# Tuning a nanobody against a PAS fold-4 domain

The target was a PAS fold-4 domain-containing protein from Nostocales, and the binder was a 116-residue nanobody. All structures and binding effects here were computed, not measured, and may be mistaken.

Target sequence: MNCLNKGKIQPNAAGILVVDSNRTMVSLNRNFLDLWSLSKHLIMSRDDEQVLKFVCKQFEYPKSFFKEVKEIYMQQHLEIHDTIQLKDGRIFERHSQPQWLEDKYVGRLWMFSCIAESRLANNLLESSVTSCKYPIVVNL

Starting nanobody: QVQLQESGGGLVQAGGSLRLSCAASGNTSSIEAMGWYRQAPGKEREFVAGIDDSGTSYADSVKGRFTISRDNAKNTVYLQMNSLKPEDTAVYYCAAFLKETLRVYWGQGTQVTVSS

Modelled complex:
């Protein structure tokens, strides 16, 4: 399925996840579930790691993606604004920033938007119709 | 409106088994997922197991020992609890997640006590 034809996701609607300092999911929206194809049973634990284990399988190199996200969590001050490419060809714009109450780290915001597709074989130029804001960074 | 009624709790020796049931009534067509949570004295309520049309999820502490299942004709979910440990002692709550929102409905809870 592609970003423009899913019917459930609008191009300007972000999938939102907020976790607390223990990586308990404290807020999310329907677009987050739809974007990552998450069933409700996967979010019932409110454990971000269980969701990450499912999500990482949607990448060409699941272990590398898993490690990258864990490294982001270890760097509490880190702000991220990049793109990620799923193995099905979808390209997401990813934003992540820490959440602070005064000087205390209280969690992390994640936002995802589907901005392009590159599912056509040998033809990344075909995906440029909805081109990424930034060059694709492959950290697989 | 959705109402949830748990049953099947009780006292059991360590190593034993119990089967919990949760019957849903009212507007059951609005339910997307159901599950079990538990709360031990002095602790926060924690997730145990969940089920929907796509599959099941378990807390790490109960994997391999507990099994969630459902009977859609009866609008009932079950929690088969095997190899029970004193750490499993808690009030067990049934929960239902609705289709249109992330709102959760709770049952009144059923006590499970595992003696050593």

Residues are numbered sequentially along each chain, not by an antibody scheme. The starting design sat against the target's short helix from K40 to S45. Binder E32 in CDR1 formed salt bridges with target R30 and K40, while framework residues Y37 and F47 rested on target M44. In CDR2, D52, S54 and S57 hydrogen-bonded to the target stretch from S39 to H41. CDR3 laid F97 against target K40 and M44, and L102 against target L28 and K40.

Each design was compared with the best so far, called the parent sequence. All substitutions were in the binder.

## 1. M34W

M34, in CDR1, only grazed target M44. Tryptophan gave a predicted loss, with no reliable binding pose. This position usually points into the nanobody core, so the large ring may have disturbed the support for CDR1.

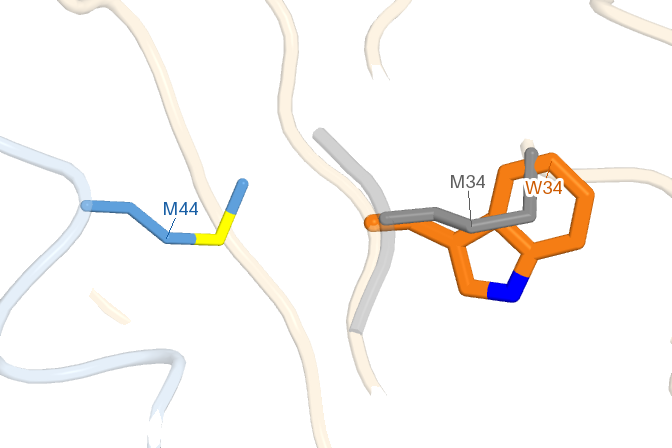
M34W laid onto the parent pose near target M44, with the old side chain gray, the new one orange and target residues blue, as in all close-ups. These views use one predicted model apiece and draw its polar contacts as dashes; the text follows the consensus of the predictions, so the two can differ.

## 2. A33F

Neighbouring A33 made slight contact with target K40 and M44. Predicted affinity was lower with phenylalanine, and the complex could not be modelled convincingly. There was probably too little room for a ring against the helix.

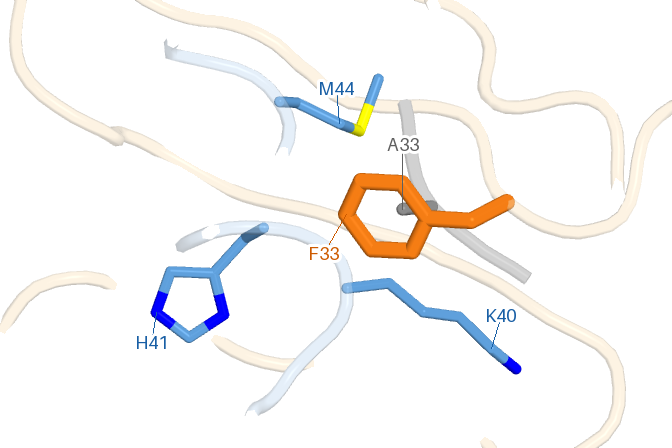
A33F beside target K40, H41 and M44.

## 3. F97L

F97, in CDR3, lay against target K40 and M44. Leucine brought a large predicted gain and entered the parent sequence. It kept both contacts and added target I43, suggesting that a smaller, branched side chain fitted the helix better than a flat ring. The pose also shifted: binder Y37 and F47 moved from target M44 to H41, and binder D52 formed a salt bridge with K40.

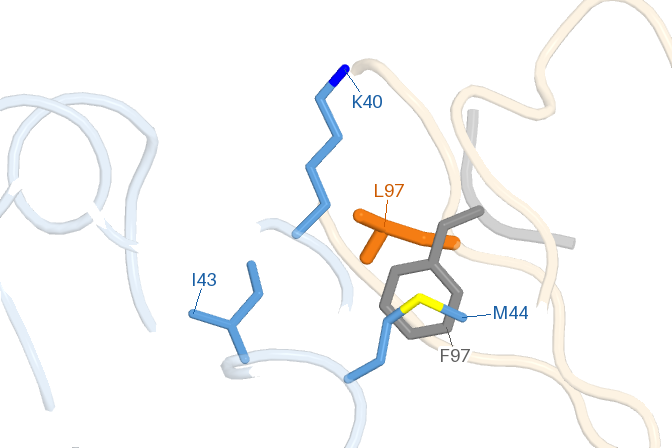
F97L with target K40, I43 and M44.

## 4. G35I+A95S+L97I+L102V

G35 and A95 sat at the edge of target M44, and L97 covered K40, I43 and M44. L102 rested on target L28, N29 and R30, with a backbone hydrogen bond to R46. The result was a large predicted loss and no dependable pose. Added bulk at 35 or reshaping of either leucine could have been responsible.

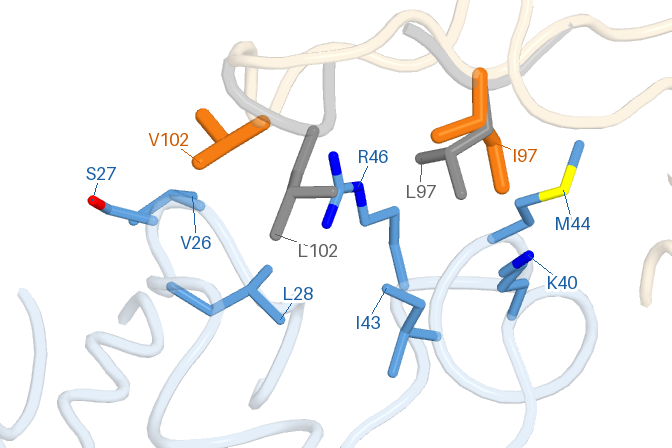
L102V and L97I laid onto the parent pose, near target L28, K40, I43, M44 and R46.

## 5. E32D+A33I+D52E+R103L

E32 paired with target R30 and K40, D52 paired with K40, A33 leaned on K40, and R103 brushed R46. Predicted affinity fell sharply, and no credible pose emerged. Both acids kept their charge but changed length, which may have misplaced the salt bridges, although crowding at 33 was equally plausible.

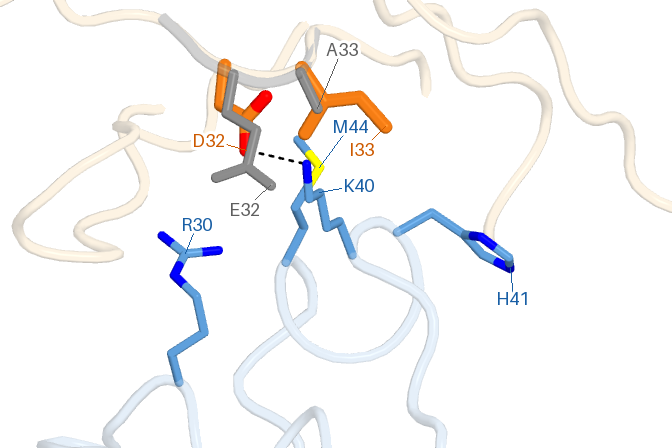
E32D and A33I with target R30, K40, H41 and M44.

## 6. A33L

A33 lay against target K40 in the parent sequence. Leucine here produced a predicted loss, even though it retained K40 and reached M44. The contacts did not explain this, but phenylalanine had also fared badly, suggesting that the position suited a small residue.

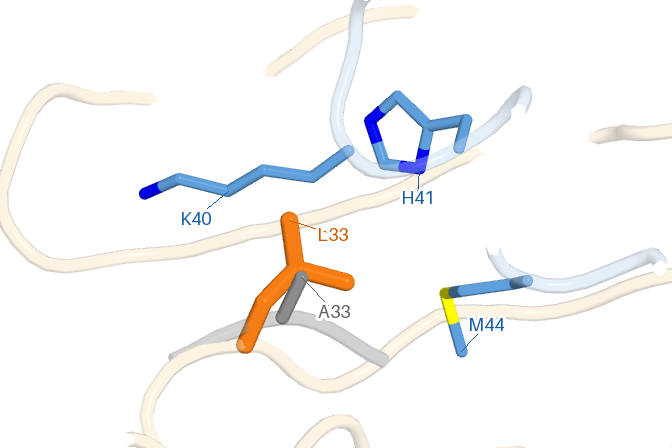
A33L beside target K40, H41 and M44.

## 7. T56R+S57R+A95G+R103Q

In CDR2, T56 had no lasting target contact and S57 skimmed H41. In CDR3, A95 and R103 lightly touched target M44 and R46, respectively. This design gave a predicted gain, and all four substitutions were carried forward.

Q103 hydrogen-bonded to the backbone of target V26, on a strand, while the new arginines and G95 made little or no contact. That bond and the removal of a positive charge near R46 may have helped, but neither was tested alone.

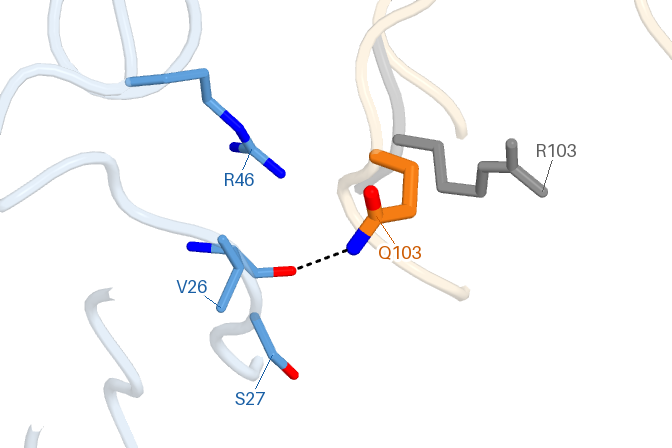
R103Q with target V26, S27 and R46.

## 8. E32Q+D52L+R57V+K99R

E32 and D52 supplied the salt bridges to target R30 and K40. R57 lay loosely by target S39 and H41, and the backbone of K99 bonded to R30. Predicted affinity was much lower, with the placement unresolved. Removing both acids from a positively charged patch was the likeliest cause.

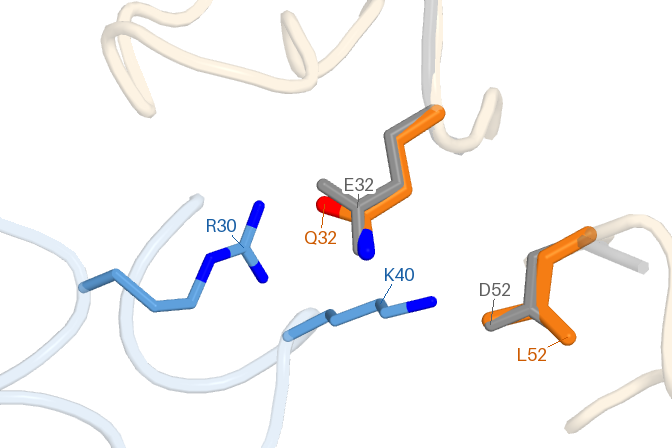
E32Q and D52L laid onto the parent pose beside target R30 and K40.

## 9. E32S+G35A+D52S+L102Q

The same two acids were replaced, along with G35 near target M44 and L102 on target L28 to R30. A large predicted loss followed, again without a trustworthy pose. Serines could not supply the missing charges, and glutamine was probably a poorer partner for L28, though these effects could not be separated.

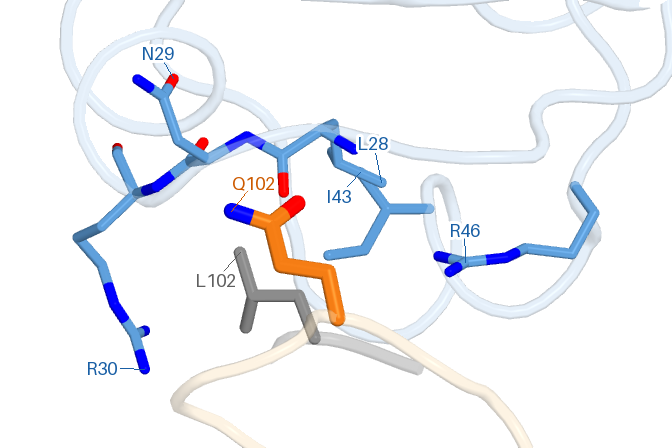
L102Q laid onto the parent pose near target L28, N29, R30, I43 and R46.

## 10. G95Q+K99R+L102T

Within CDR3, G95 bordered target M44, K99 bonded to R30 through its backbone, and L102 covered L28 to R30. Predicted affinity dropped steeply and no pose was well supported. Threonine may have been too short and polar at 102, or glutamine too large at 95.

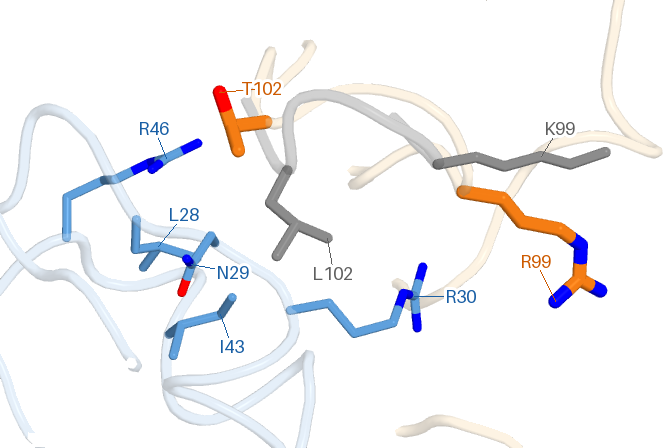
L102T and K99R with target L28, N29, R30, I43 and R46.

## 11. D52S+L97F+L102R

D52 was paired with target K40, L97 sat on the helix, and L102 lay beside target R30. The combination gave a large predicted loss and no settled binding mode. It restored the less favorable phenylalanine, removed an acid and put a positive charge near R30 and R46, any of which could have hurt.

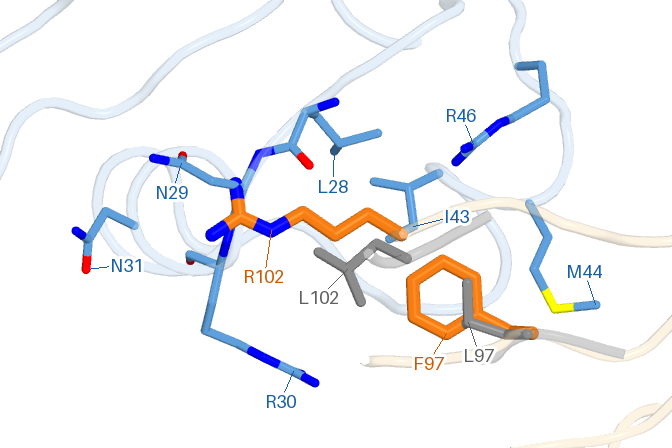
L102R and L97F laid onto the parent pose, near target L28, R30, I43, M44 and R46.

## 12. V104L

V104, late in CDR3, rested against target M44 and R46. Predicted affinity was far lower with leucine. It touched the same two residues, so the contacts offered no explanation. Leucine branches farther from the backbone than valine, and that shape may have fitted poorly.

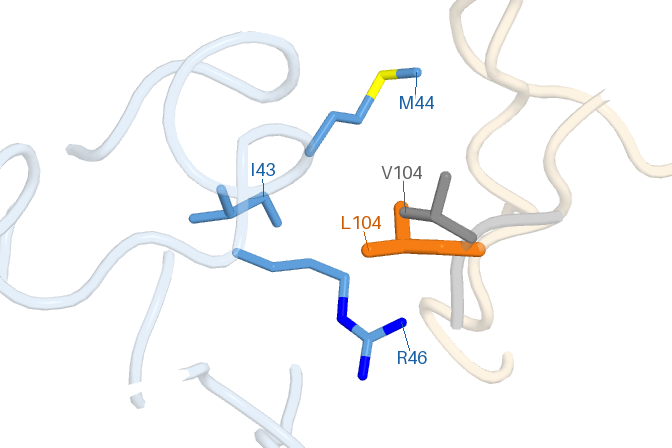
V104L with target I43, M44 and R46.

## 13. R57S+G95A+L102N+Q103R

R57 and G95 made only glancing contacts with the target. L102 covered target L28 to R30, and Q103 bonded to the V26 backbone. The outcome was a predicted loss.

The nanobody moved to a different surface, where N102 met target F59, Y61 and Q85, and R103 formed salt bridges with target E68 and D82. Changing two adjacent CDR3 contacts may have released it from the original site.

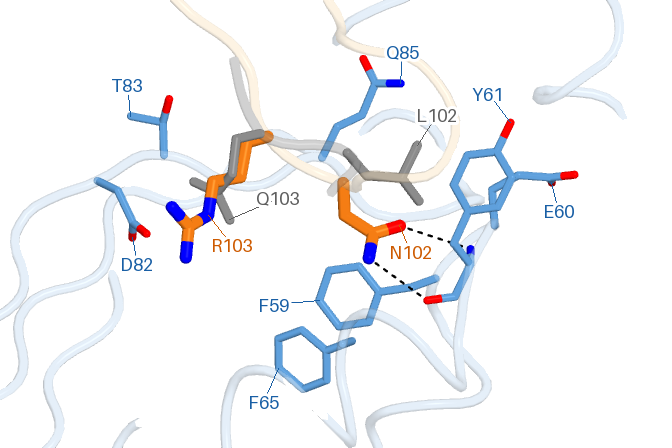
L102N and Q103R, with the parent binder laid onto the new pose, near target F59, Y61, D82 and Q85.

## 14. R56T+R57S+V104I

R56 had no persistent target contact, R57 grazed S39 and H41, and V104 lay on M44 and R46. Predicted affinity was higher, and this design became the parent sequence.

The restored S57 hydrogen-bonded to target H41, and I104 rested on M44. Binder Y37 and F47 returned from H41 to M44, joined by A33, and binder E44 no longer lay close to the like-charged target D47. Isoleucine keeps valine's branching near the backbone, which might explain why it was tolerated where leucine was not. Its contribution could not be separated from the two reversions.

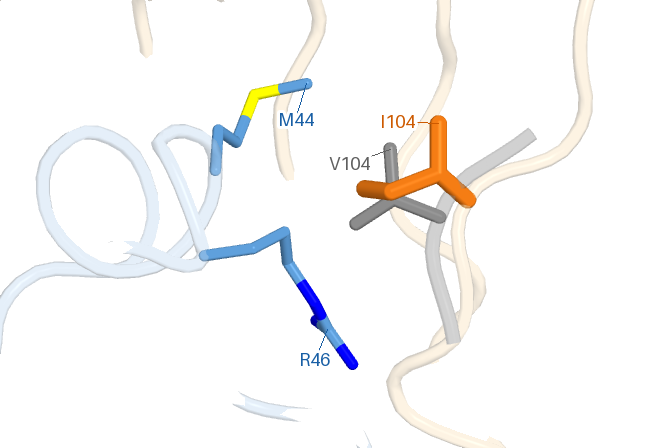
V104I with target M44 and R46.

## 15. E32Q+D52E+S57D+L97F

E32 now paired with target R30, D52 bonded to the backbone of K40 and H41, S57 bonded to H41, and L97 covered the helix. Replacing all four caused a large predicted loss, with no reliable pose. The returning phenylalanine was one suspect, as were the lost charge at 32 and the altered CDR2 hydrogen bonds.

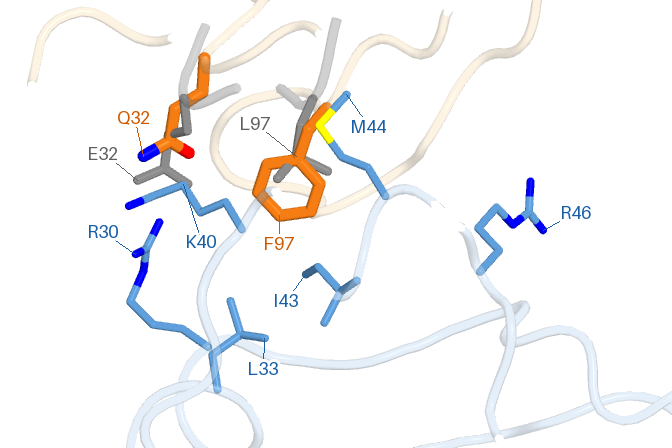
L97F and E32Q with target R30, L33, K40, I43, M44 and R46.

## 16. T56R+S57R+G95A

T56 brushed target H41, S57 hydrogen-bonded to it, and G95 bordered M44. Predicted affinity was much lower for this design.

R57 touched H41 without the hydrogen bond, and R56 found no steady partner. Binder D52 regained its salt bridge to K40, but A33 and F47 lost contact with M44. The arginines may have tilted the binder away from M44, so the gain in design 7 perhaps came despite them. G95A could also have contributed.

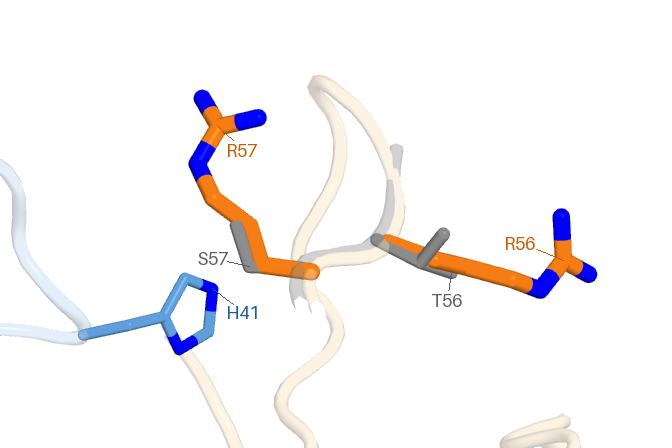
S57R and T56R near target H41, with the parent binder laid onto the new pose.

## 17. G35M+G50Y+I51Q+K99D

G35, G50 and I51 lay at the margins of target H41 or M44, and the K99 backbone bonded to R30. These substitutions gave a large predicted loss and no convincing complex. The two glycines probably left room for the target helix, which methionine and tyrosine would have filled.

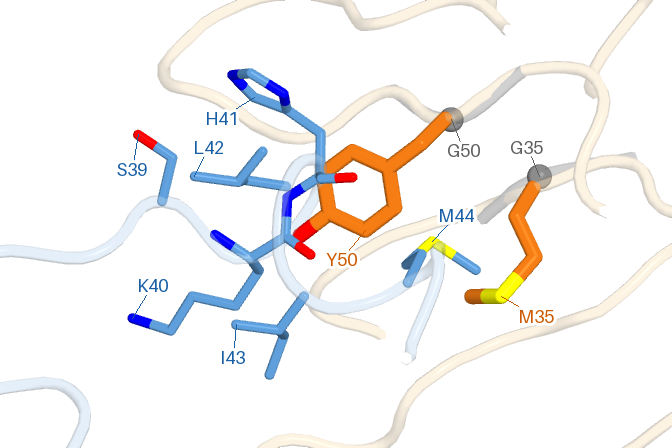
G50Y and G35M laid onto the parent pose beside target S39 to M44.

## What the target favored

Design 14 was the best overall, differing from the start by A95G+F97L+R103Q+V104I. Its interface was modelled with confidence, and its predicted affinity was much higher than the starting design's.

Final nanobody: QVQLQESGGGLVQAGGSLRLSCAASGNTSSIEAMGWYRQAPGKEREFVAGIDDSGTSYADSVKGRFTISRDNAKNTVYLQMNSLKPEDTAVYYCGALLKETLQIYWGQGTQVTVSS

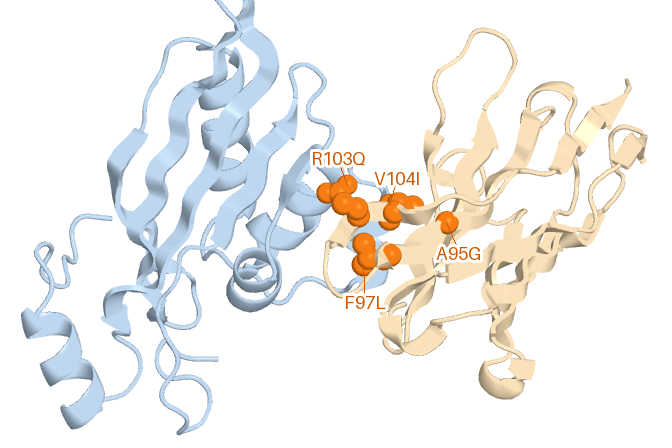
The final complex, with the target pale blue, the binder pale orange and side chains that differ from the start as orange spheres.

The predictions favored a close, nonpolar fit around target M44, supplied by binder A33, Y37, F47, L97 and I104. Leucine at 97 was the only gain traced to a single substitution. At 104, valine and isoleucine both appeared in improved designs, whereas leucine gave a large predicted loss.

Around that centre, the best model used an acid at binder 32 for target R30, and short polar residues at 52, 54 and 57 for target S39 to H41. Binder L102 covered target L28 to R30 and L33, and Q103 bonded to the V26 backbone. Every design that replaced E32, D52 or L102 fared worse, though always with other substitutions present.

The predictions argued against large side chains at 33 and 34 and a ring at 97. On less direct evidence, they also favored keeping glycine at 35, 50 and 95 and avoiding arginine at 56 and 57.